An arginine stands out in the lysine-rich tail of the target, the archaeal divalent-cation tolerance protein CutA. Its side chain offers a flat face for packing and a positive charge for pairing. The binder is a 77-residue helical minibinder, and each candidate is made from the template, the best design up to that point. Every structure and every effect on binding here is a computer prediction, not a measurement.

Target sequence: MGVIIVSTYPDAKSISKVAHHMVEKKLAACVNYTKINSVYFWQGKIHDSGEFLALFKTTSKSKQSLKKEIAKTHPYEVPEIAEIKPDDINIPYLKWLQDSTLKGKPKKRHNSSKS

Starting binder: NANLSPGEKEARKKRLVAEGLAQVEDYFRNHGLEPFSDEEIDWFREAAEETVDDAQGTPFVEEAFWDFVEEFIVYLA

Predicted starting complex, target first:
């Protein structure tokens, strides 16, 4: 019921460019991103860094294409690209995700609009 | 998955698409919803095939497909 892809980016410029790309290509309906502090173990020491957390909101149909494009465009050599599937999502929001990522539609019913 | 030949991948795709369409049509019938037109059937097949094709080579083809079918039902119901 909808899919969220999680990744991290080194700076606002890189994630902003990627976010626009994914929305324009209809691979994601929406990309939320925010500055985060990361703490990790590397070469025997604990490091702190600033990064950007990105949440790419998409569908089961589009998720594989989205993951491939994230990997292709990612500035990190080994990026996190993690899939999260919500157990539940409110129906109006799910329909919006679908509308925003659909290519070609079945349109005789004409029942898609707002009530 | 990675062990399937191209022919086996194509056969799995055809099976999944046929089963998925049957499940969607069954859902609509059992809930008194209008049956699919030929155009809607064609659209389902195209989207279903794309979903399977995009997941080929991963261990998650069937999972991705059945998630798509569920989302498709929600979209049109």
């Amino acid at each position: 019921m909808g899919v969220i892809i999680v990744s991290t980016y080194p700076d606002a410029k890189s994630i902003s460019k990627v976010a626009h790309h994914m929305v324009e290509k209809k691979l994601a309906a929406c990309v939320n991103y925010t500055k985060i502090n990361s703490v990790y173990f590397w070469q025997g020491k604990i490091h702190d860094s600033g990064e950007f957390l990105a949440l790419f909101k998409t569908t089961s149909k589009s998720k594989q294409s989205l993951k491939k494009e994230i990997a292709k465009t990612h500035p990190y050599e080994v990026p996190e690209i993690a899939e999260i599937k919500p157990d539940d999502i409110n129906i109006p929001y799910l329909k919006w995700l679908q509308d925003s990522t659909l290519k070609g539609k079945p349109k005789k019913r004409h029942n898609s609009s707002k009530s | 998955n990675a062990n399937l030949s191209p022919g086996e991948k194509e056969a799995r795709k055809k099976r999944l698409v046929a089963e998925g369409l049957a499940q969607v049509e069954d859902y609509f019938r059992n809930h008194g919803l209008e049956p699919f037109s030929d155009e809607e059937i064609d659209w389902f097949r195209e989207a279903a095939e794309e979903t399977v094709d995009d997941a080929q080579g991963t261990p998650f083809v069937e999972e991705a497909f059945w998630d798509f079918v569920e989302e498709f039902i929600v979209y049109l119901a």

## Candidate 1

Q: What does Y75->Q, in the binder's third helix, do?

A: It ranks lower than the start. Glutamine keeps a polar tip but gives up the aromatic ring, which may be a useful packing surface. Neither design has a reliable placement on the target, so no particular contact can be blamed.

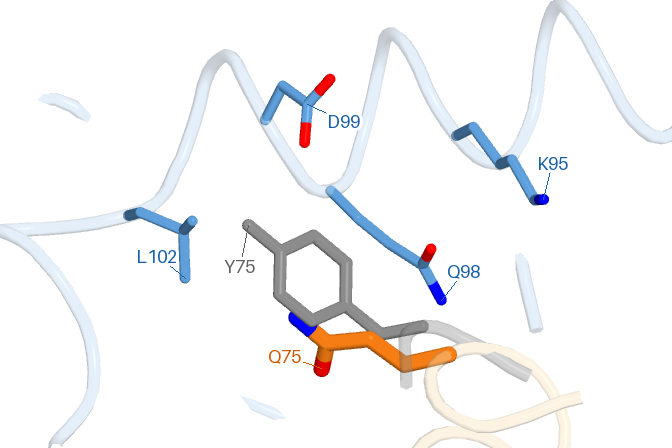
Y75->Q with target K95, Q98, D99 and L102; in close-ups the old side chain is gray, the new one orange and the target's residues blue. These views use one predicted model apiece and draw its polar contacts as dashes; the text goes by what most predictions agree on, which may be fewer bonds.

## Candidate 2

Q: How does Y75->R fare together with E34->D, in a binder loop?

A: The pair is predicted to weaken binding. Arginine may be unwelcome beside so basic a target, but the binding geometry is uncertain, and its effect cannot be separated from that of the shorter acid.

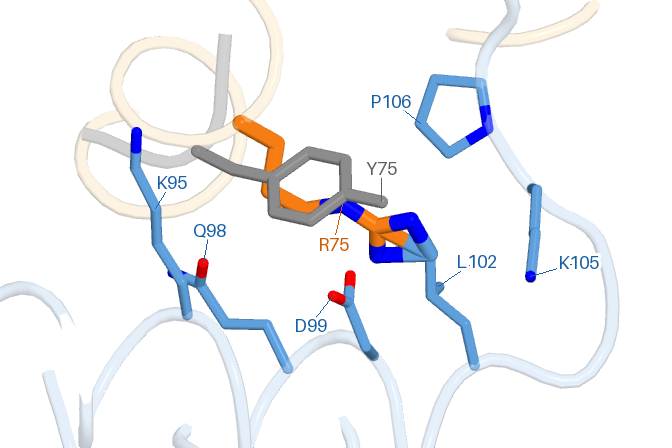
Y75->R with target K95, Q98, D99, L102, K105 and P106.

## Candidate 3

Q: What follows from E71->T, in the binder's third helix?

A: Predicted affinity is lower. Threonine is shorter than glutamate, uncharged and less suited to a helix. Without a dependable model of the complex, any of these could be the cause.

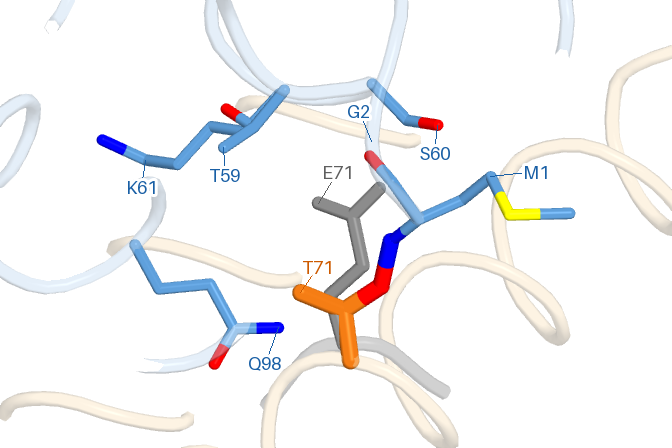
E71->T with target M1, G2, T59, S60, K61 and Q98.

## Candidate 4

Q: Does E40->D, in the binder's second helix, make a difference?

A: It is predicted to diminish binding. The charge is retained, so shorter reach or aspartate's weaker preference for helices may matter, though there are no trustworthy contacts to check.

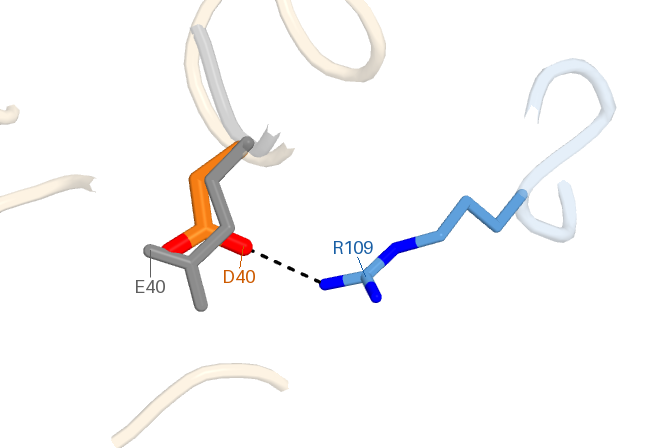
E40->D with target R109, the old binder laid onto the new pose.

## Candidate 5

Q: What happens with D67->N and E71->S, both in the binder's third helix?

A: This candidate ranks lower than the template. Both acids become neutral, which could reduce attraction to the target's lysines. The binder's placement is still unresolved, as is each substitution's share of the result.

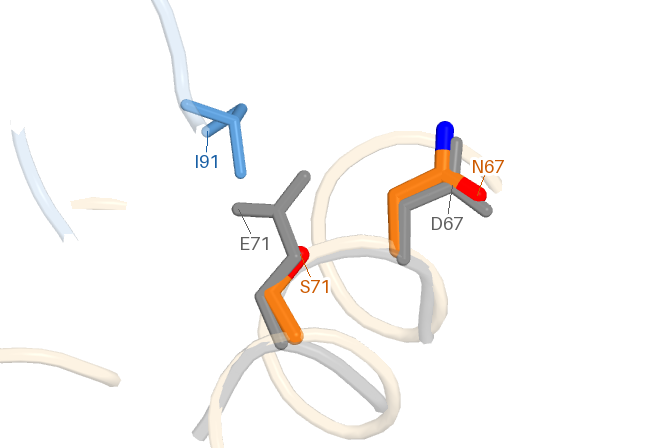
D67->N and E71->S with target I91, the old binder laid onto the new pose.

## Candidate 6

Q: What about E34->S, in the loop after the binder's first helix?

A: It is predicted to be harmless, ranking about level with the start, which remains the template. The glutamate side chain seems dispensable here, although neither version settles into a clear binding mode.

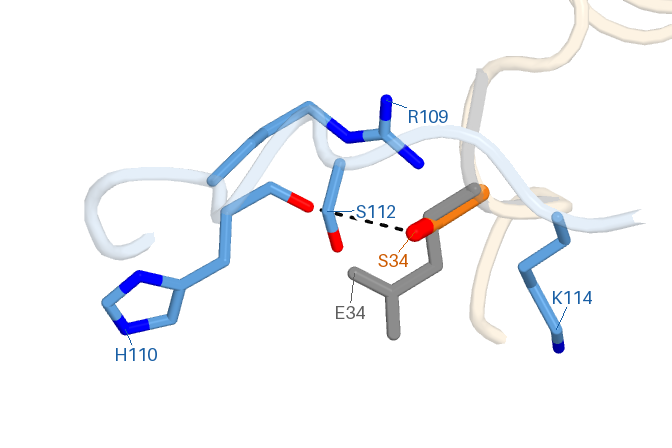
E34->S with target R109, H110, S112 and K114.

## Candidate 7

Q: How does the binder respond to A47->Q, in its second helix?

A: The substitution is predicted to boost binding greatly, and this candidate becomes the template. The binder now takes a well-defined position, with its Q47 resting against target K61 and hydrogen bonding to the backbone of target K103. Alanine has neither the reach nor the polar group for this. Glutamine plausibly steadies the complex by linking a target helix to the tail.

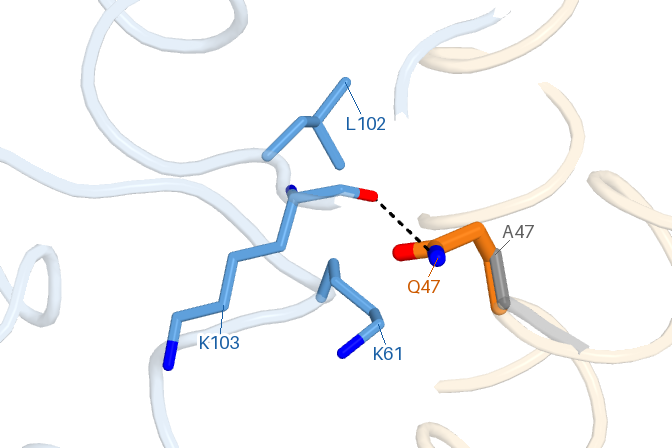
A47->Q with target K61, L102 and K103.

## Candidate 8

Q: With Q47 carried forward, what does V74->W do in the binder's third helix?

A: Predicted affinity drops. Valine lies against target L94, while tryptophan also reaches target M1 and I91. The added contacts do not explain the loss, though the large ring may fit this hydrophobic patch awkwardly.

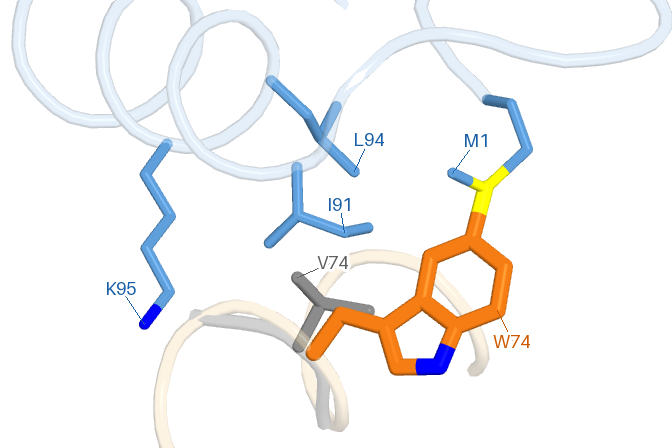
V74->W with target M1, I91, L94 and K95.

## Candidate 9

Q: What is the effect of A55->L, in the binder's second helix?

A: It ranks far lower. The template's alanine sits against target Q64, and with leucine the binder can no longer be placed reliably. A likely reading is that the gap holds a methyl group but not a bulky, branched side chain.

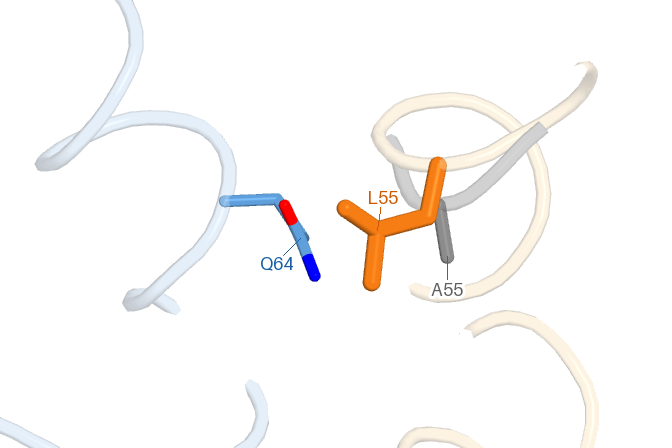
A55->L with target Q64, the variant laid onto the earlier design's pose.

## Candidate 10

Q: How does the binder fare with E71->W?

A: The substitution is predicted to be very harmful. Binder E71 nestles against target M1, T59 and S60, hydrogen bonding to the backbones of G2 and S60 and to the S60 side chain, while its own backbone bonds to target Q98. With tryptophan, the complex loses its defined arrangement. A bulky ring presumably cannot replace a carboxylate that accepts hydrogen bonds in this polar niche.

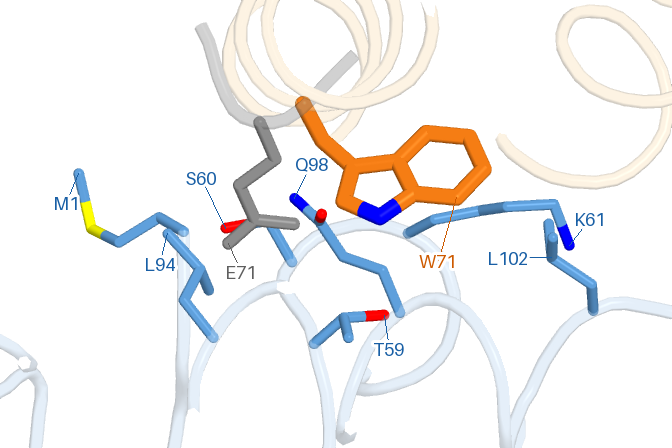
E71->W with target M1, T59, S60, K61, L94, Q98 and L102.

## Candidate 11

Q: What comes of F28->W, in the binder's first helix?

A: It is predicted to weaken binding. Either ring leans on target R109. Elsewhere, the backbone of binder P35 gains a hydrogen bond to R109 and binder V74 meets target I91, so the contacts leave the decline unexplained.

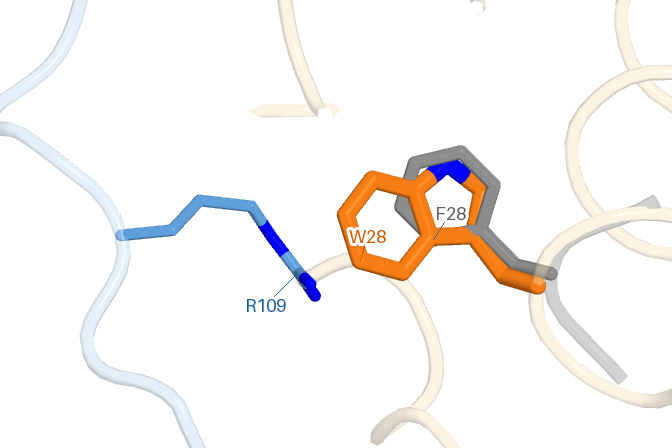
F28->W with target R109.

## Candidate 12

Q: Does F36->M, in the loop before the binder's second helix, matter?

A: Predicted affinity is essentially unchanged, and the template keeps F36. Phenylalanine presses against target R109, whereas methionine only grazes it, and binder E70 loses contact with target M1. These contacts appear to contribute little.

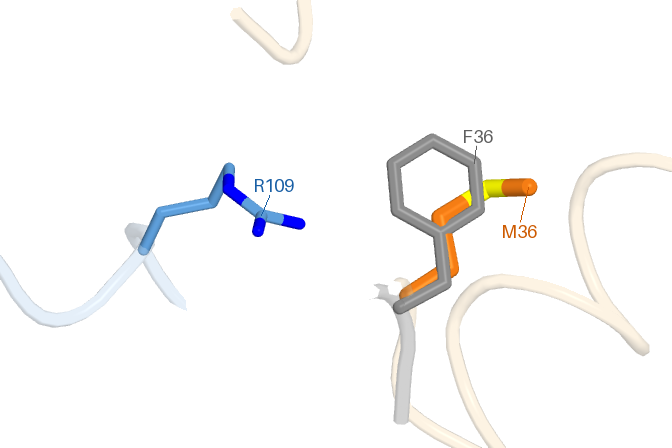
F36->M with target R109.

## Candidate 13

Q: What do Y27->F and L76->Y, in the binder's first and third helices, do together?

A: They are predicted to diminish binding. Position 27 has no lasting target contact either way, while Y76 lies more fully on target R109 than leucine does. Binder P35 gains a backbone hydrogen bond to R109, and binder V74 reaches target I91. However, binder W43 and Q47 lose their hydrogen bonds to the target's K103 backbone, and binder E39 leaves target P106. The losses may outweigh the gains, but neither substitution can be singled out.

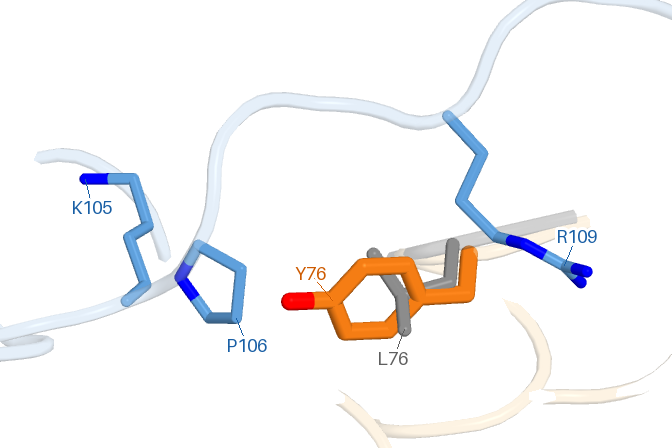
L76->Y with target K105, P106 and R109.

## Candidate 14

Q: Where does a binder with D67->A and E71->V rank?

A: Far lower than the template, and its position on the target becomes uncertain. Binder D67 forms a salt bridge with target K85, and E71 holds the polar niche at target G2 and S60. Nonpolar side chains can do neither job. The loss agrees with the other results at position 71, although D67->A may contribute too.

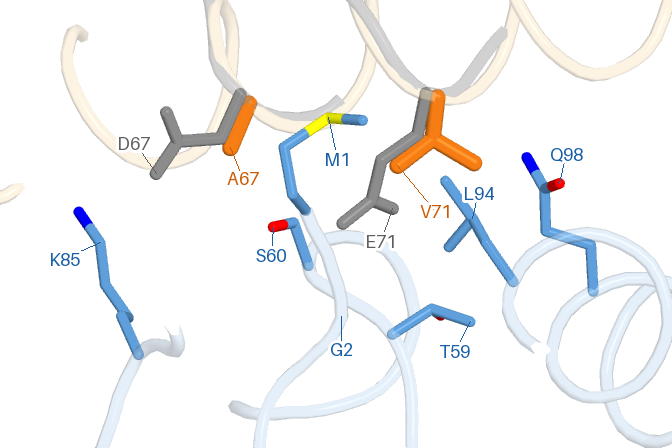
D67->A and E71->V with target M1, G2, T59, S60, K85, L94 and Q98, the variant laid onto the earlier design's pose.

## Candidate 15

Q: What happens with A64->D, in the binder's third helix?

A: It is predicted to strengthen binding and joins Q47 in the template. Alanine only brushes target S60 and K63. Aspartate lies against K63, forms a salt bridge with it and hydrogen bonds to target Q64. Pairing an acid with this lysine probably more than repays the lost contact between binder E70 and target M1.

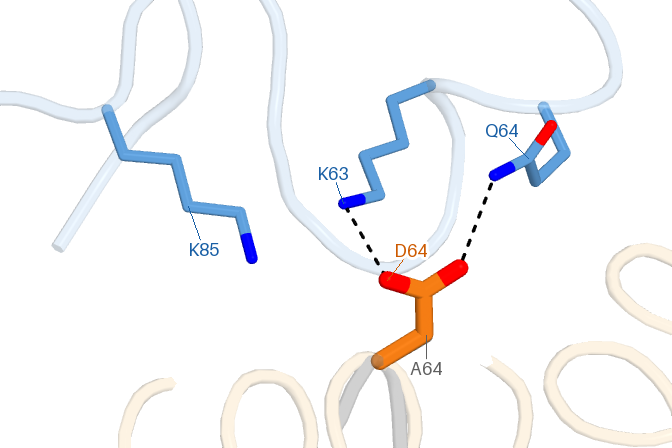
A64->D with target K63, Q64 and K85.

## Candidate 16

Q: On this template, what does the binder substitution E71->K do?

A: Predicted affinity is far lower. Glutamate hydrogen bonds to target G2 and S60, whereas the lysine variant has no dependable placement. Lysine donates hydrogen bonds where an acceptor seems needed, and brings positive charge to a basic surface. Every candidate that replaces E71 ranks lower, suggesting a specific fit for glutamate.

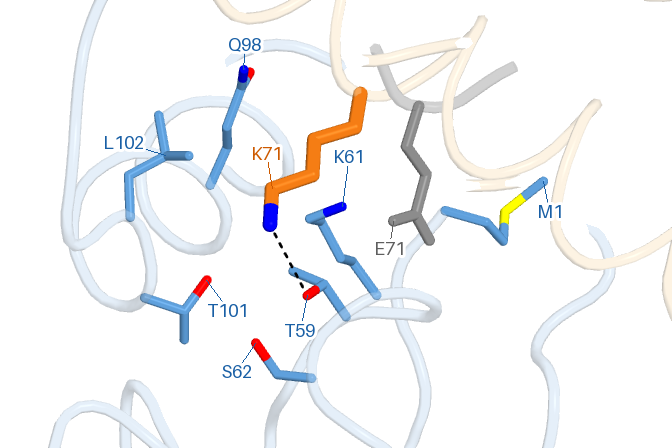
E71->K with target M1, T59, K61, S62, Q98, T101 and L102.

## Candidate 17

Q: How do F72->M and L76->M, in the binder's third helix, fare together?

A: The pair ranks higher and is kept. Binder F72 only skims target Q98, and M72 lightly touches both Q98 and L102. At binder position 76, packing against target R109 gives way to a hydrogen bond from the methionine's backbone.

Elsewhere, binder D54 meets target Q64 and binder D64 gains a salt bridge with target K85. Binder Q47 loses its bond to the target's K103 backbone, and binder E71 no longer rests on target T59. Flexible methionines may let the helices settle differently, but the credit belongs to the pair.

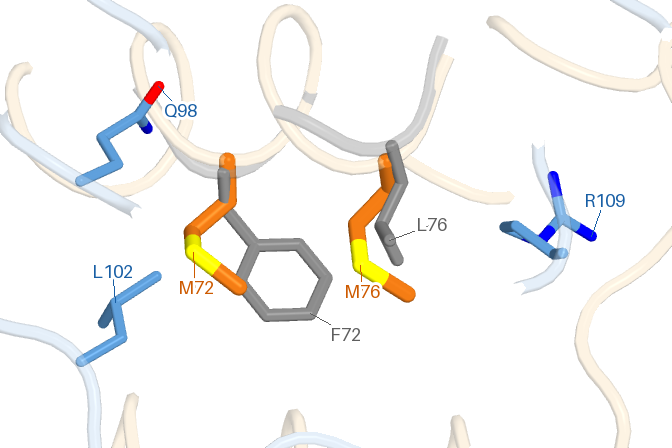
F72->M and L76->M with target Q98, L102 and R109.

## The resulting design

Candidate 17 is the best overall. It carries A47->Q, A64->D, F72->M and L76->M, ranks far higher than the start and has a confidently modelled interface.

Final binder: NANLSPGEKEARKKRLVAEGLAQVEDYFRNHGLEPFSDEEIDWFREQAEETVDDAQGTPFVEEDFWDFVEEMIVYMA

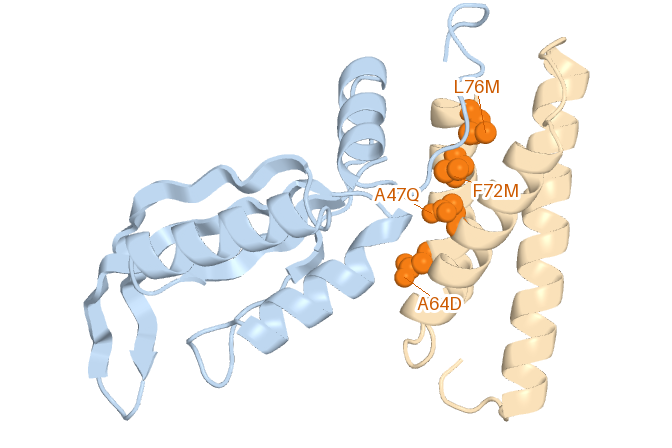
The whole final complex, with the target pale blue, the binder pale orange and side chains that differ from the start as orange spheres.

## What the target wants

The predictions favor an acidic binder face set against the target's basic residues. The clearest preference is for glutamate at binder position 71, hydrogen bonding to target G2 and S60. Aspartate at 64 pairs with target K63 and K85, despite lying near target E83. Further modelled salt bridges join binder E63 and D67 to target K85, binder E50 to target K61, and binder E40 to target R109.

Glutamine at binder position 47, beside target K61, gives the largest predicted gain, although its bond to K103 is absent from the final model. Aromatic side chains line the target's tail: binder W43 lies along L102 to P106, binder Y75 meets Q98, D99, L102 and K105, and binder F28 and F36 touch R109. The predictions also favor a small residue at binder position 55, valine over tryptophan at 74, and methionines together at 72 and 76, while serine at 34 and methionine at 36 are tolerated.

They disfavor replacing binder E71 or Y75, shortening E40, and adding bulk at 28, 55 or 74. On this surface, matching charge, reach and hydrogen bonding appears to count for more than enlarging a side chain to touch more of the target.